Engineer: The target is an antitoxin VbhA domain-containing protein from bacteria.

Target sequence: MTIEEALKLVRKAVKHSHLDNQPHIDLSVCTADKRIITQEALTFLQAEVVKGNMTEDELKEKLGLA

Starting binder: SSEKAMKRYVAPNLNLIQLIYDFLGSALKRATGAEYPKYLSLKREAKRIRDDLSRAAREGRDPDEILERMERFKEEFYATFPQIRENA

Modelled complex:
């Protein structure tokens, strides 16, 4: 899995709250299959942050959460 | 030891193994007689990995061996349920 592949998967789970338009990751509306693969992509991206290949702020920006 | 790295690695993998464990519970409810032994074996291994990861986190132990087990387990899991990756 690449960073770009993982970003594409996680972006599909980003939602905006109707109340304040704040972006967030919401796995609860996904099918069981999509929850698993999306969580795997998140786990991969978080490992890339731990390895120093991106910052937490860069990850949030790339996901549209910042 | 890298306490920050352990916390960042362990929590996402705990979330993932929990989702896989729950998926296998649902799959067992619909399993044919031919499928049942494999799905049960996978569910038991997922539980063991989850429990071992939780213990390592509580005790501050290095999770690397458990994470290697989890990688081998995931290969078998996705081979059993290829639709999960195929539909991504």
């Amino acid at each position: 899995m690449t960073i770009e592949e993982a970003l594409k998967l996680v972006r599909k789970a980003v939602k905006h709250s109707h109340l304040d338009n704040q972006p967030h990751i919401d796995l609860s509306v996904c099918t069981a299959d999509k929850r698993i693969i999306t969580q795997e992509a998140l786990t991969f991206l978080q490992a890339e942050v731990v390895k120093g290949n991106m910052t937490e702020d860069e990850l949030k920006e790339k996901l549209g959460l910042a | 030891s890298s306490e920050k790295a352990m916390k960042r690695y362990v929590a996402p993998n705990l979330n993932l193994i929990q989702l896989i464990y729950d998926f296998l519970g649902s799959a067992l409810k619909r399993a044919t007689g031919a499928e049942y032994p494999k799905y049960l074996s996978l569910k038991r291994e997922a539980k063991r990995i989850r429990d071992d990861l939780s213990r390592a986190a509580r005790e501050g132990r290095d999770p690397d061996e458990i994470l290697e087990r989890m990688e081998r387990f995931k290969e078998e899991f996705y081979a059993t349920f290829p639709q999960i990756r195929e539909n991504a």

Analyst: All structures and binding outcomes here are computational estimates, and none has been measured.

Engineer: What happens with R8V in the binder's first helix and F77I in its third?

Analyst: The modelled interaction gets weaker, so the starting binder remains the current lead. V8 trades a marginal contact with target V49 for packing against V50, but I77 loses the ring's contact with target I36. Binder P12 also loses its backbone hydrogen bond to target T43. Either edit could be responsible.

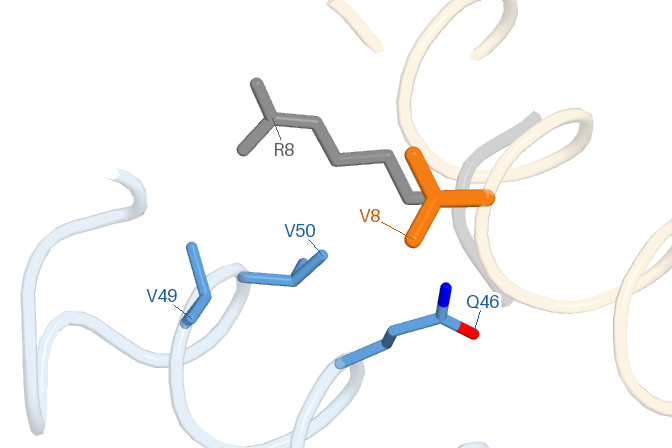
R8V is shown with the old side chain gray, the new one orange, and target Q46, V49 and V50 blue. In every panel, a dashed line is a polar contact in that particular model; the discussion ignores those that don't recur across predictions.

Engineer: What about N87F, in the fourth helix?

Analyst: That is a large predicted loss. The asparagine has no lasting contact, while the ring reaches target L9, but binder I84 parts from target D33. The added bulk may disturb how this helix sits.

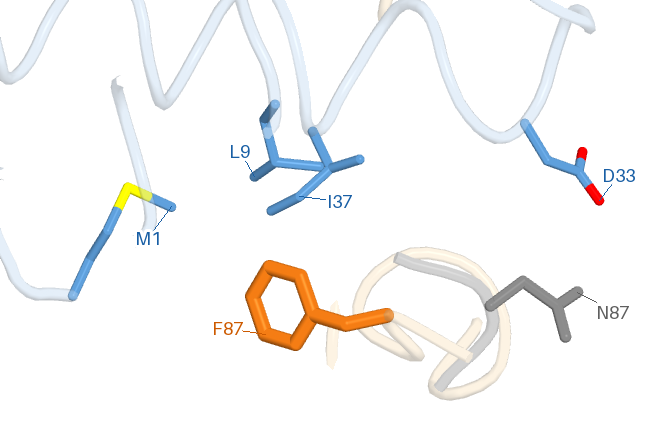
N87F is shown with target M1, L9, D33 and I37.

Engineer: And R8L together with I84F?

Analyst: Predicted affinity decreases sharply. L8 meets target V50 and F84 adds target I37, yet binder F77 and Y78 both lose target I36. The new hydrophobic contacts seem a poor exchange for that packing, though neither edit can be blamed alone.

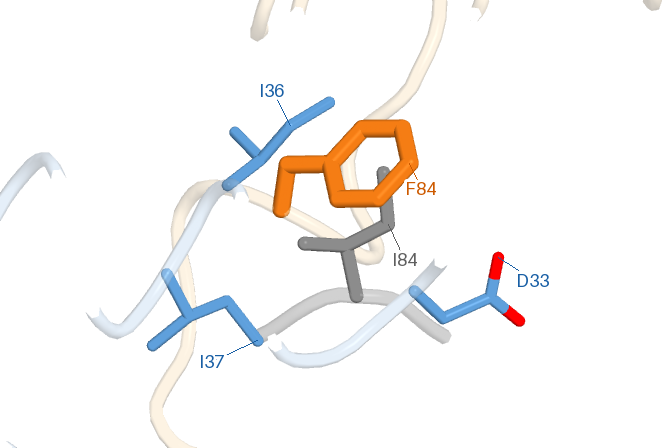
I84F is shown with target D33, I36 and I37.

Engineer: How do A5W in the first helix and A88V at the tail fare?

Analyst: Predicted affinity is about level, and neither is kept. W5 loses alanine's faint touch on target V50. V88 retains target I37 and adds L9, while binder I84 loses target D33.

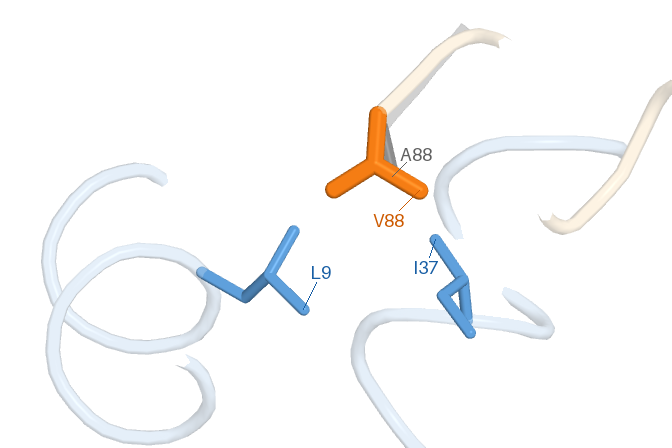
A88V is shown with target L9 and I37.

Engineer: What does T32S do in a binder loop?

Analyst: The modelled interaction is essentially unchanged. Neither side chain steadily touches the target, so removing a methyl group here probably matters little.

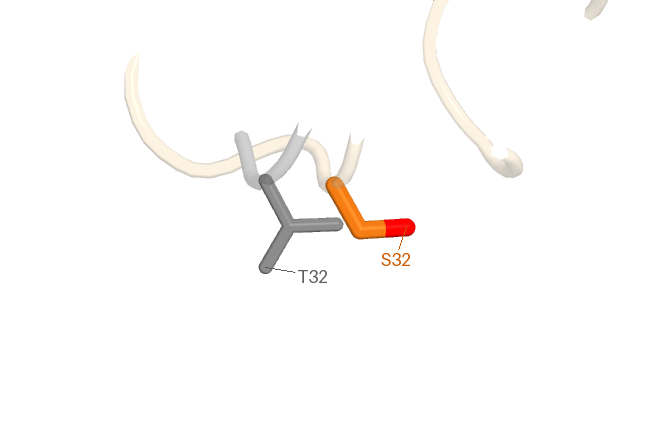
T32S is shown with no target residue near enough to draw.

Engineer: And Q83H, in the fourth helix?

Analyst: There is no clear predicted gain. Histidine turns a glancing contact with target D33 into a hydrogen bond, which may only replace bonds to water.

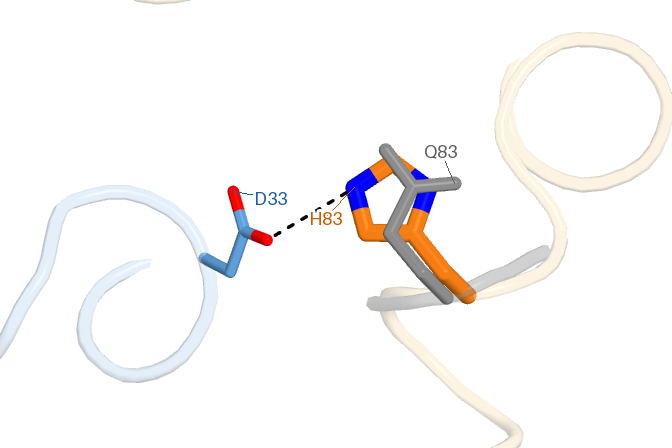
Q83H is shown with target D33.

Engineer: How does Q83K compare with the current lead?

Analyst: Predicted affinity again stays level. Despite its positive charge, lysine forms no lasting contact with target D33. The starting binder is still the current lead.

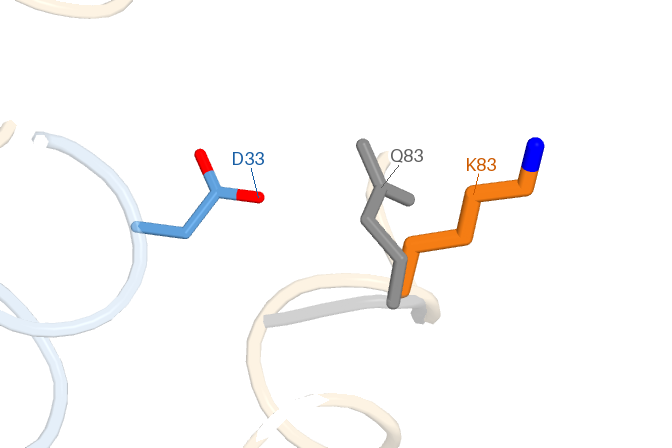
Q83K is shown with target D33.

Engineer: What comes of A5L?

Analyst: It is predicted to stabilize the complex, and this variant becomes the current lead. Like alanine, leucine only grazes target V50, but binder R8 now rests against target E56. The benefit may be indirect, since leucine's own contacts do not explain it.

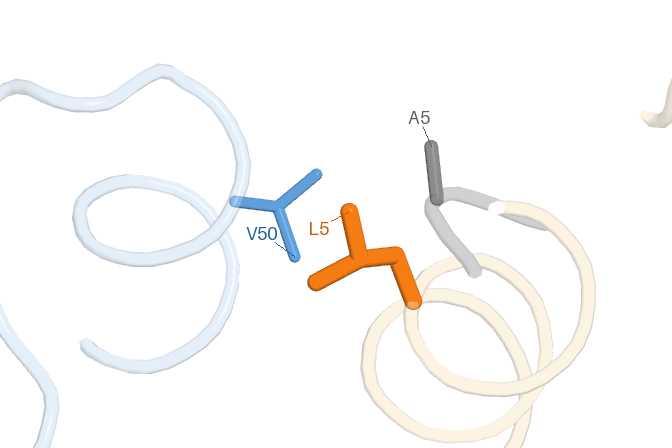
A5L is shown with target V50.

Engineer: Further along the first helix, what about L19E?

Analyst: The modelled interaction gets much weaker. Leucine lies against target R35, I36 and Q39. Glutamate makes a salt bridge with R35 but gives up I36, and binder R8 loses target E56. The charge pair apparently cannot repay the lost packing and the cost of partly burying a carboxylate.

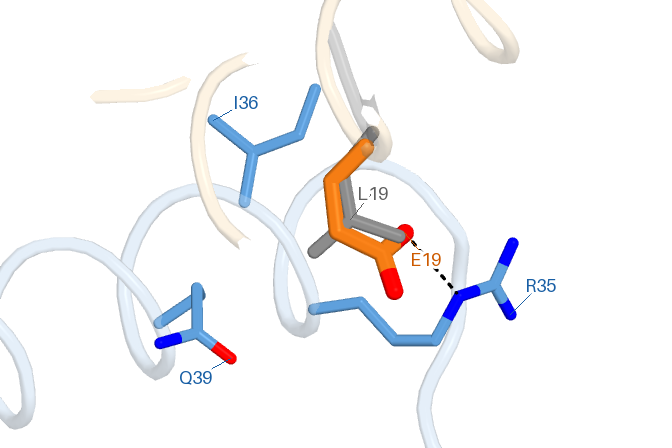
L19E is shown with target R35, I36 and Q39.

Engineer: What if Y9F removes a hydroxyl from that helix?

Analyst: Predicted affinity decreases. Both rings touch target A47 and V50, so their own contacts do not account for it. Binder R8 does lose target E56, which may contribute.

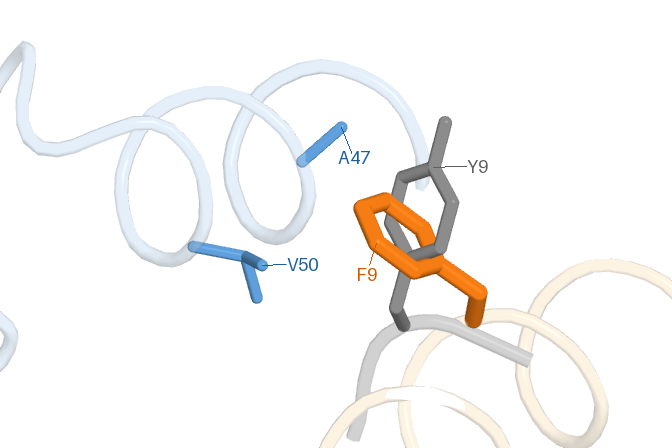
Y9F is shown with target A47 and V50.

Engineer: And L19F?

Analyst: It is predicted to destabilize the complex, so leucine stays. The ring keeps target R35 and Q39 and reaches L27, but loses I36, while binder R8 again leaves target E56. Hydrophobicity alone seems insufficient here, and shape probably matters too.

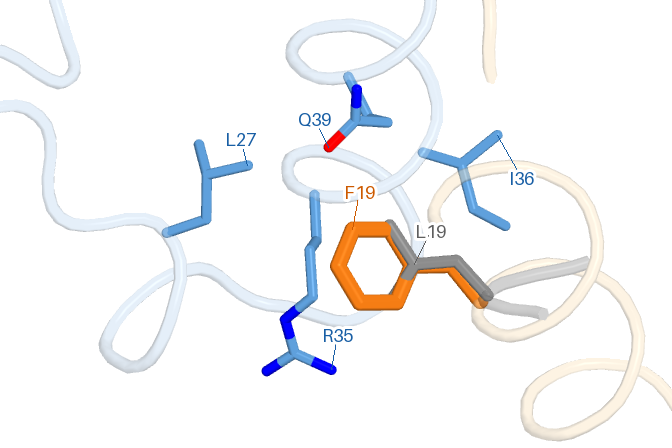
L19F is shown with target L27, R35, I36 and Q39.

Engineer: How about P12L in the first helix with R85W in the fourth?

Analyst: Predicted affinity increases greatly, and both edits join A5L in the current lead. L12 keeps target T43 and Q46, adds L42, and shifts its backbone hydrogen bond from T43 to Q39. Where R85 only skims target I37 and E40 in the A5L variant, W85 lies against both and reaches M1. Binder L5 now contacts target V49 and E56 and forms a backbone hydrogen bond to Q46, although binder R8 loses E56.

Replacing proline may let the first helix settle more regularly, and tryptophan offers a broad packing surface. Their separate contributions are unknown.

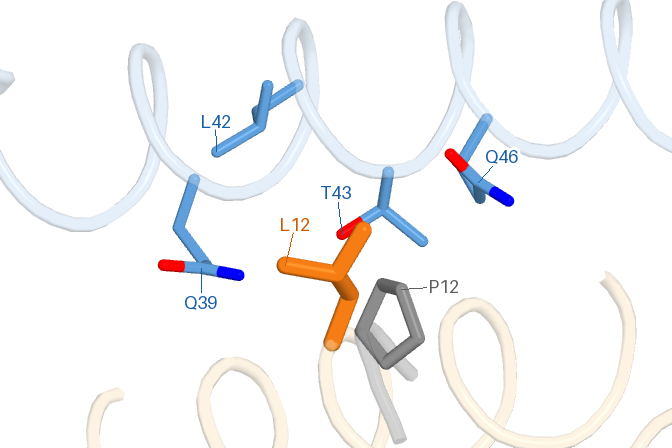
P12L is shown with target Q39, L42, T43 and Q46.

Engineer: What does Y9F do in this background?

Analyst: The modelled interaction holds about steady, and tyrosine stays. Either ring now sits against target T43, Q46 and A47, though the edit costs binder L12 its contact with target L42. Given the earlier predicted loss, the hydroxyl's value seems to depend on the surrounding interface.

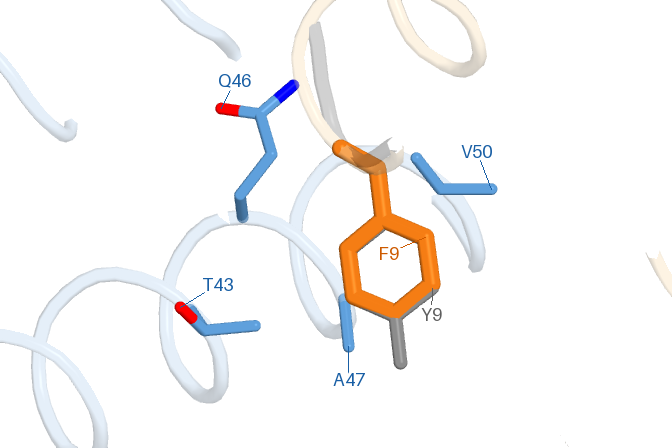
Y9F is shown with target T43, Q46, A47 and V50.

Engineer: And L19A with F23Y, one helical turn apart?

Analyst: Predicted affinity hardly moves, so neither is adopted. A19 retains only target R35, losing I36 and Q39, while Y23 keeps target I36 and adds A32. Binder L12 loses its hydrogen bond to target Q39. Tyrosine might offset the smaller side chain, or position 19 may simply tolerate alanine here.

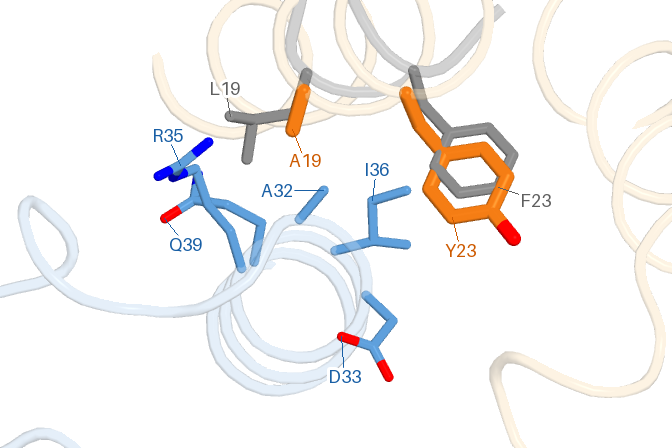
L19A and F23Y are shown with target A32, D33, R35, I36 and Q39.

Engineer: What about M6F, in the first helix, with W85Y?

Analyst: There is no clear predicted gain or loss, and the current lead stands. Either residue at position 6 merely brushes target V50. Y85 keeps target I37 but loses M1 and E40, and binder I84 loses I37. That suggests tryptophan's extra reach is dispensable, at least alongside F6.

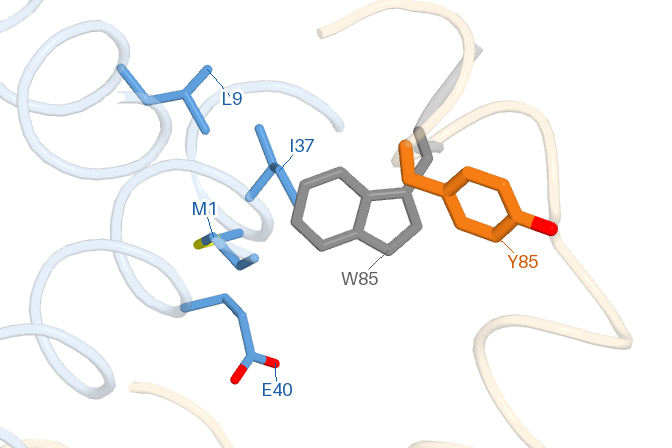
W85Y is shown with target M1, L9, I37 and E40.

Engineer: How does R8K fare?

Analyst: The modelled interaction is about as strong as before, and arginine stays. Lysine preserves the contact with target Q46 and adds a salt bridge to E56, whose benefit may be cancelled by the cost of shedding water.

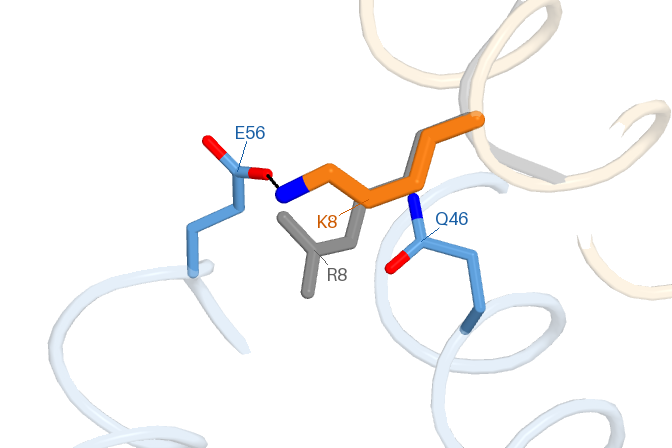
R8K is shown with target Q46 and E56.

Engineer: And I84M, in the fourth helix?

Analyst: Predicted affinity is much the same, so the edit is not kept. Methionine touches target D33, I36 and I37 just as isoleucine does, presumably because its flexible, nonpolar chain fits the same space.

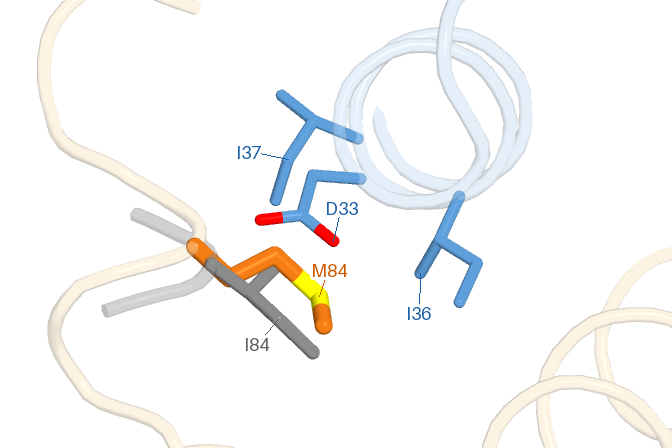
I84M is shown with target D33, I36 and I37.

Engineer: Which variant is best overall?

Analyst: The one carrying A5L, P12L and R85W, a large predicted gain over the start with a confidently modelled interface.

Its sequence: SSEKLMKRYVALNLNLIQLIYDFLGSALKRATGAEYPKYLSLKREAKRIRDDLSRAAREGRDPDEILERMERFKEEFYATFPQIWENA

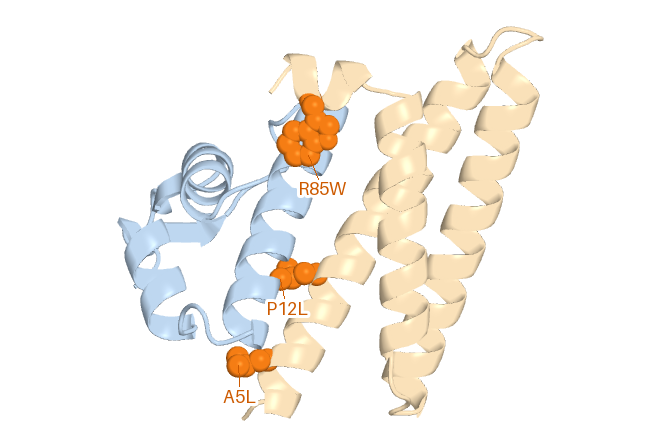
The whole complex is shown with the target pale blue, the binder pale orange, and the side chains from A5L, P12L and R85W as orange spheres.

Engineer: What does this target want from a binder?

Analyst: The predictions favor nonpolar side chains fitted along the target's helical surface from D33 to V49. On the binder's first helix, leucines at 5 and 12 and an aromatic ring at 9 cover the area around target T43 and Q46. Binder N15 and L16 meet target Q39, while binder L19, I20, F23, Y78 and I84 surround target I36. Binder K74 and Y78 give target E40 a salt bridge and a hydrogen bond. Beside target I37, the models accept isoleucine or methionine at binder position 84 and tryptophan or tyrosine at 85.

They disfavor glutamate or phenylalanine at 19, phenylalanine at 87, and the pairs R8V with F77I and R8L with I84F. Several predicted losses coincide with disturbed packing at target I36, although the L19A and F23Y variant tolerates some. Added polar bonds to target D33, R35 or E56 bring no predicted gain in these variants.